How can a small helical protein grip a surface where greasy rings lie among charged side chains and exposed backbone? That is the problem at this site, built largely from loops, on a bacterial permuted papain-like amidase of the YaeF/YiiX (C92) family. Covering nonpolar surface generally pays, but a polar group stripped of water needs a new partner.

Target: MKKITAALITFLNVLLFLKPRKAAAPTPRPELKPGDLLFSPIGEKDSFYIGHVGIVTEDDSVIHSIPKGLKKDDADHFFRKFARLSLYRARDEEAGARAAAFAKRIYESNPRAPYRFFTDLKNTGGKQYCTKLVWQAYYYGAGIKLKNFPLFARALHPELIKDSRHLYKVRT

Starting minibinder, 79 residues: HKRERVAEIRRRAKALAAELLRRRGFSEEMVRAMARVIEALAEKAYDRMIEKGKSSEEDLEVTAEELAIHAIYLAEKQR

Predicted starting complex, target first:
């Protein structure tokens, strides 16, 4: 199979960037479990350009990293705020619960984390971004690497951590 | 001064994407392809930043980082 040419790659990216915004996701929301990951897709108006991800906690809230720091939103509010959310769930329910607990620890210990993508996966007390927060929650909380990234990796796109070995997409 | 700020986003995003792509073992052909993607999208990224009420130098830097991350994602999808 021939590689996709640079011109085709450029064209496809322009088309993706120019796609119309999609309607807000309908309510009601699905039943959530601790460790569930909620992904907002690339290009959504009410999200970040690269998309977004948050992790569900046992109290039916969502922890996520935004420019103002780490945020804990009630799940119903999160579903209203972000359109077209997709839900991924840990195959091991205990792993999900441990990841949620660790995300809560990060939220409590580093609530005003500076928002930057240029930071490695190792340090929990420094800069954060949405993908790093979730990856760390599963790695440190449950011993699971969502995709096999080394600790020096930086700038991970939310789509890159959808690891079918450990997560499955919940149909809604 | 929109032109100057878009140029800064473009310059920073291209430099960051090139560094990260090379560290991840991508070819120079892919680095050049992603540079062209960044060039095509930089103005829209700036406009989106402004639409969200963001205009600081820090906001501009984060916007450039987002473009670079997008380019890396696209490159990874081709692997």
């Amino acid at each position: 199979m021939k590689k996709i040419t640079a011109a085709l790659i450029t064209f496809l990216n322009v088309l993706l960037f120019l796609k119309p915004r999609k309607a807000a996701a309908p309510t009601p929301r699905p039943e959530l479990k601790p460790g569930d990951l909620l992904f907002s897709p690339i290009g959504e108006k009410d999200s970040f350009y690269i998309g977004h991800v948050g992790i569900v906690t046992e109290d039916d809230s969502v922890i996520h990293s935004i420019p103002k720091g780490l945020k804990k939103d009630d799940a119903d509010h999160f579903f209203r705020k972000f359109a077209r959310l997709s839900l991924y769930r840990a195959r091991d329910e205990e792993a999900g619960a441990r990841a949620a607990a660790f995300a809560k620890r990060i939220y409590e210990s580093n609530p005003r984390a500076p928002y930057r993508f240029f930071t490695d996966l190792k340090n929990t007390g420094g800069k954060q971004y949405c993908t790093k927060l979730v990856w760390q929650a599963y790695y440190y909380g449950a011993g699971i690497k969502l995709k096999n990234f080394p600790l020096f990796a930086r700038a991970l796109h939310p789509e890159l951590i959808k690891d079918s070995r450990h997560l499955y997409k919940v149909r809604t | 001064h929109k032109r100057e700020r878009v140029a800064e986003i473009r310059r920073r995003a291209k430099a960051l994407a090139a560094e990260l792509l090379r560290r991840r073992g991508f070819s120079e052909e892919m680095v050049r392809a992603m540079a062209r993607v960044i060039e095509a999208l930089a103005e829209k990224a700036y406009d989106r930043m402004i639409e969200k009420g963001k205009s600081s130098e820090e906001d501009l830097e984060v916007t450039a980082e987002e473009l670079a991350i997008h380019a890396i994602y696209l490159a990874e999808k081709q692997r």

Every structure and binding outcome here is computed from a modelled interface, not measured. Each variant is compared with the template, the best binder so far.

Any predicted binding penalty from I69V?

Prediction: None; it's a bonus. On helix 3, Val69 touches the same target residues as isoleucine does: Ile50, Phe117, Ala155 and His157. Nearby, binder Glu66 gains contact with target Phe48, and binder His70 with target Ile50. Removing one carbon may let the helix settle closer. I69V joins the template.

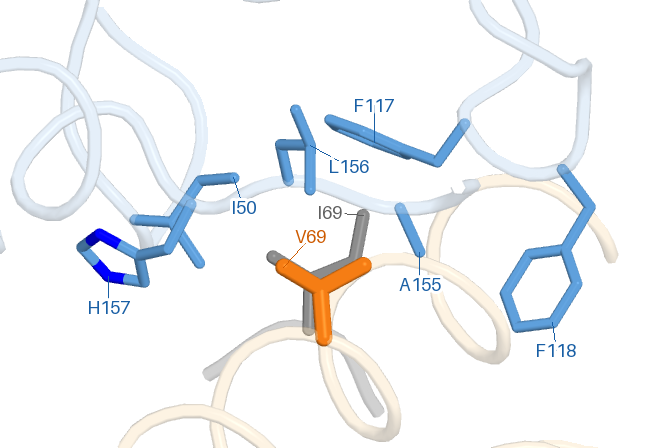
I69V among target Ile50, Phe117, Ala155 and His157, with the old side chain gray, the new one orange and target residues blue. These views use one predicted model apiece and draw its polar contacts as dashes; the text counts only contacts that most of the models share.

Is the R48L variant expected to bind less well than the template?

Prediction: No, about as well. Arg48, on helix 2, hydrogen-bonds to the backbone of target Glu44 and Ser47 and leans on Tyr49. Leucine keeps only the ring contact, suggesting that those bonds add little net benefit. The template keeps arginine.

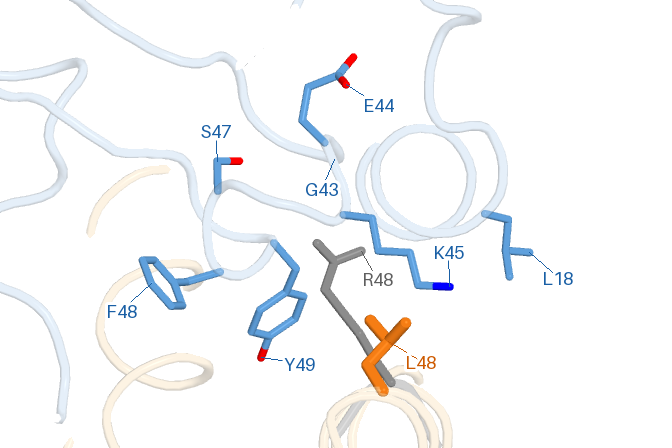
R48L beside target Glu44, Ser47 and Tyr49.

Would E65F count as affinity-maturing in the model?

Prediction: No, it erodes affinity severely. Glu65, on helix 3, forms a salt bridge with target Arg116, hydrogen-bonds to the backbone of Phe117 and lies against both residues and Phe118. The variant has no reliable modelled placement, so its contacts are unknown. A phenyl ring can supply neither polar interaction, which probably contributes. Glutamate stays.

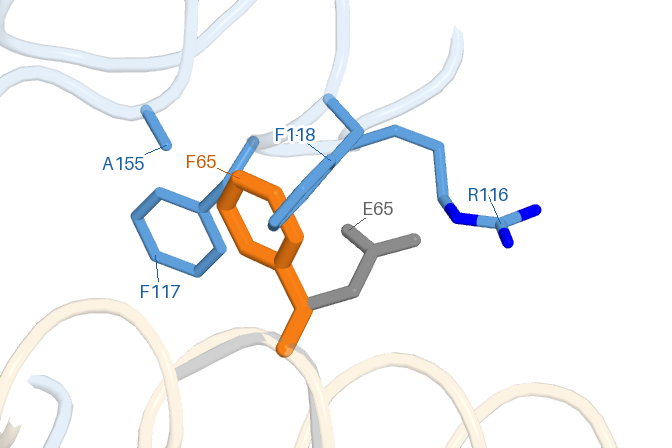
E65F laid onto the template's pose, near target Arg116, Phe117 and Phe118.

Is E61R deleterious to predicted binding?

Prediction: No, it is about neutral. On helix 3, Glu61 pairs with target Arg116, whereas Arg61 rests against it despite their like charges. New backbone hydrogen bonds linking binder Leu41 and Ala45 to target Tyr49 may compensate, although bonds to target Ser47 disappear. This salt bridge seems dispensable, and the template is unchanged.

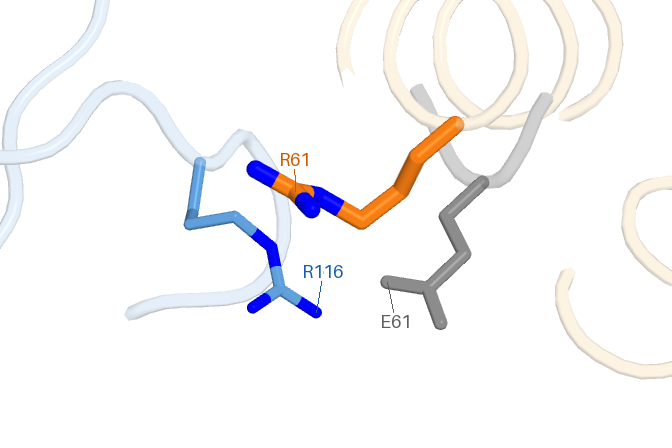
E61R next to target Arg116.

Does L16Y impair modelled binding?

Prediction: No; binding is left essentially intact. Leucine and tyrosine both reach target Phe118 from helix 1, and the larger ring apparently offers no advantage. Leu16 remains.

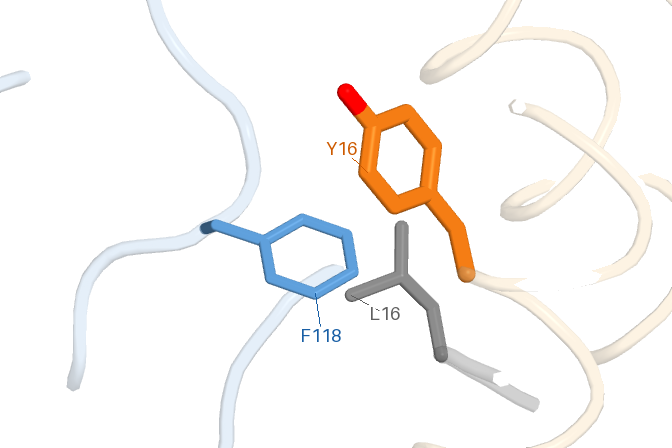
L16Y alongside target Phe118.

Any computed binding penalty from H70F?

Prediction: None; it's a large bonus. In the template, His70 on helix 3 meets target Ile42, Tyr49 and Ile50. Phe70 retains Ile42 and Tyr49 as the binder shifts, and binder Arg48 trades its hydrogen bonds to the target backbone for contact with Phe48. The likely benefit is a better chemical match, since phenylalanine has no ring nitrogens to dehydrate among these greasy neighbours. H70F is carried forward.

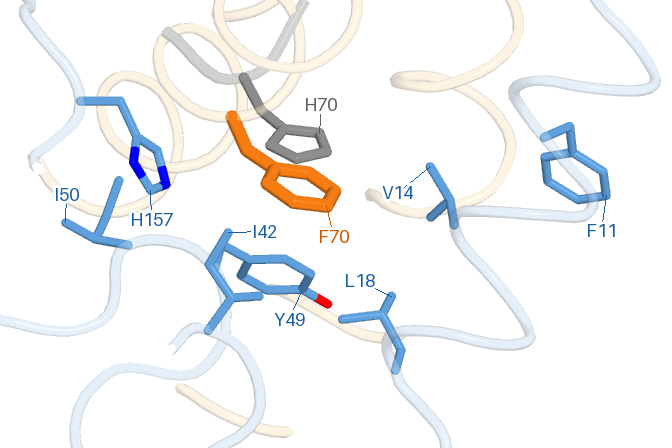
H70F with target Ile42, Tyr49 and Ile50.

Is the E65N variant predicted to bind less well than the template?

Prediction: Yes, far less well. The template's Glu65 still engages target Arg116 and the backbone of Phe117, while the asparagine variant cannot be placed with confidence. Asparagine is polar but shorter and uncharged, so this position seems to need glutamate's reach, its charge or both. The edit is dropped.

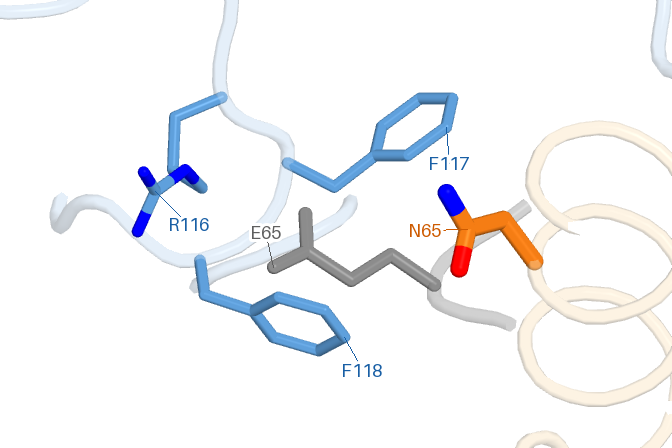
E65N near target Arg116, Phe117 and Phe118.

Would E66M be expected to mature affinity?

Prediction: No, it erodes affinity sharply. Glu66, on helix 3, lies against target Ile50 and Phe117. Methionine keeps both and adds Phe48, but the binder moves: helix 2 picks up target Phe17 and Leu18, while binder Ala45 and Phe70 lose target Tyr49. The rearrangement may cost more than the extra nonpolar contact returns. Glu66 is retained.

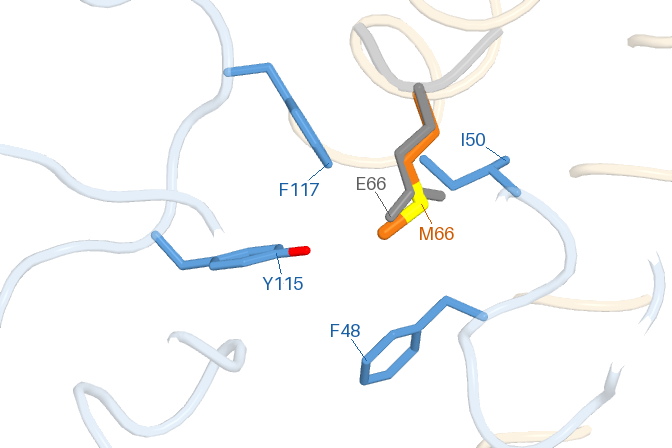
E66M among target Phe48, Ile50 and Phe117.

Is E29Q deleterious to modelled binding?

Prediction: No, it is roughly neutral. Glu29, on helix 2, has no consistent partner in this template. Glutamine reaches target Ile4, a contact apparently too peripheral to matter, and is not adopted.

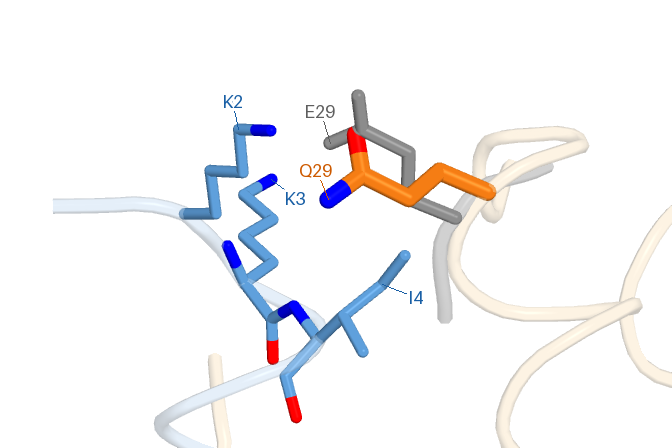
E29Q beside target Lys2, Lys3 and Ile4.

Does Y73K impair predicted binding?

Prediction: Yes, binding is badly impaired. Tyr73, on helix 3, spans target Ile42, His157, Glu159 and Leu160. With lysine, no trustworthy arrangement emerges. Target Glu159 might look like a partner for a positive charge, but losing broad, uncharged cover of this patch probably outweighs any attraction. Tyrosine stays.

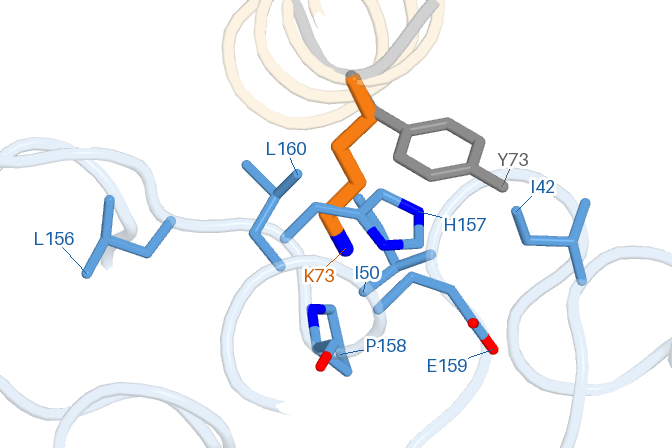
Y73K laid onto the template's pose, with target Ile42, His157, Glu159 and Leu160.

Is the Y73L variant expected to bind less well than the template?

Prediction: No, about as well. Leucine preserves contact with target His157, Glu159 and Leu160 and exchanges Ile42 for Phe17. Read alongside lysine, this suggests that nonpolar bulk matters more here than a ring or a hydroxyl. The template keeps Tyr73.

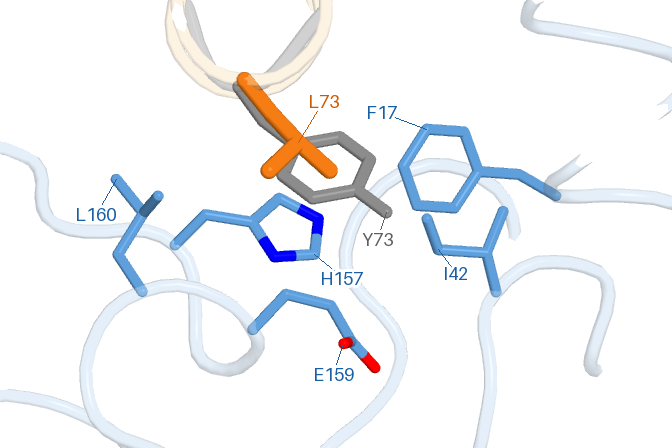
Y73L with target Phe17, Ile42, His157, Glu159 and Leu160.

Would L20E count as affinity-maturing in the model?

Prediction: Yes, it matures affinity. Leu20, on helix 1, touches target Phe118, whereas glutamate forms a salt bridge with target Arg154. Binder Arg24 also gains a hydrogen bond to the backbone of target Ala155, and binder Val69 now reaches target Phe118. The gain plausibly comes from pairing a charge while the ring stays covered. L20E enters the template.

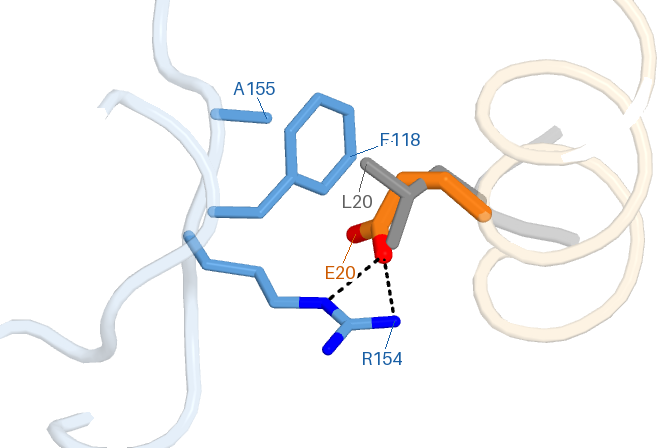
L20E near target Phe118, Arg154 and Ala155.

Is A33P deleterious to computed binding?

Prediction: No, it is about neutral. Ala33, on helix 2, makes no lasting contact, while proline meets target Met1 and Thr5. Proline often disrupts helices, but any such cost seems small or offset here. Alanine remains.

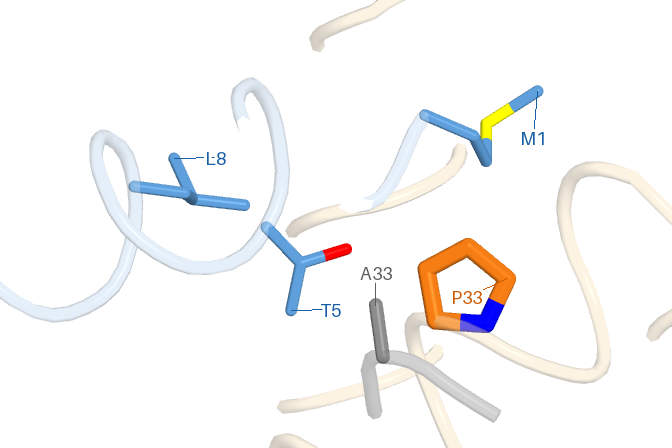
A33P beside target Met1, Thr5 and Leu8.

Does E76I impair modelled binding?

Prediction: No; binding is left much as it was. Near the end of helix 3, either side chain rests on target Leu160, so a greasier residue finds no new partner. Binder Arg24 loses its bond to target Ala155 without evident net cost. Glu76 is kept.

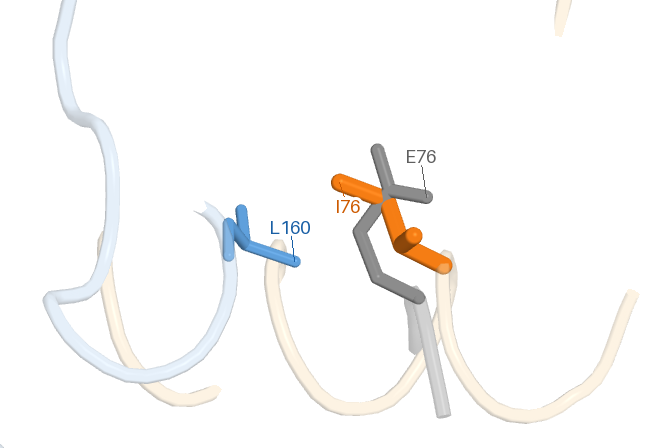
E76I next to target Leu160.

Any predicted binding penalty from E65F, now that the template carries H70F+L20E as well?

Prediction: Yes, a penalty, though milder than before. In this template Glu65 lacks the salt bridge to target Arg116 but still hydrogen-bonds to the backbone of Phe117. Phenylalanine touches target Arg116, Phe117 and Phe118 yet cannot make that bond. Elsewhere, the losses include the salt bridge from binder Glu58 to target Arg116. Ring contact again seems a poor substitute for glutamate's polar grip, and the template stands.

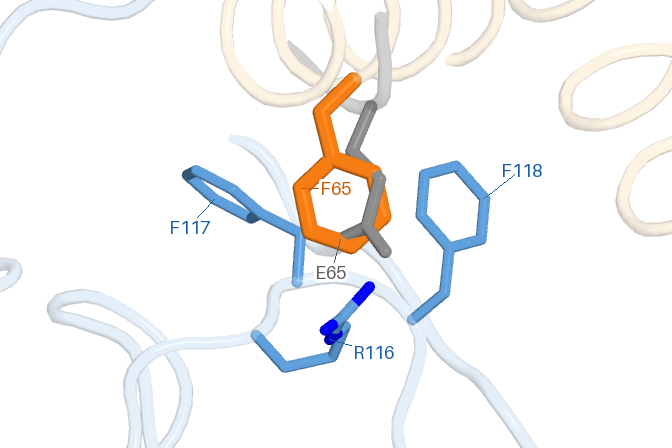
E65F with target Arg116, Phe117 and Phe118.

The best design overall is I69V+H70F+L20E, predicted to bind far better than the start and modelled with a confident interface.

Final sequence: HKRERVAEIRRRAKALAAEELRRRGFSEEMVRAMARVIEALAEKAYDRMIEKGKSSEEDLEVTAEELAVFAIYLAEKQR

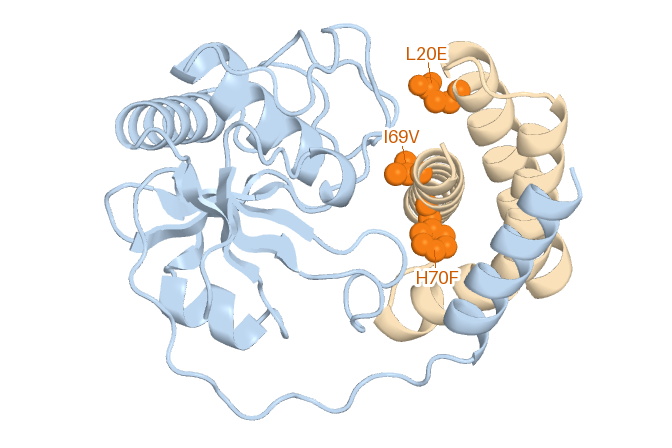
The whole final complex, with the target pale blue, the binder pale orange and the I69V+H70F+L20E side chains as orange spheres.

Against this target, the predictions favor an interface carried by binder helix 3. They prefer compact valine at 69 among target Ile50, Phe117 and His157, phenylalanine at 70 against target Ile42 and Tyr49, and uncharged bulk, either tyrosine or leucine, at 73. Around these they favor glutamates: at 65 to bond with the backbone of target Phe117, at 66 beside target Ile50, and at 20 on helix 1 to pair with target Arg154.

Binder positions 16, 29, 33, 48, 61 and 76 each tolerate the one substitution tried, without predicted gain. The edits to avoid are phenylalanine or asparagine at 65, methionine at 66 and lysine at 73. Nearby target rings are not reason enough to make a glutamate greasy, so check first what it bonds to and whether replacing it moves the binder.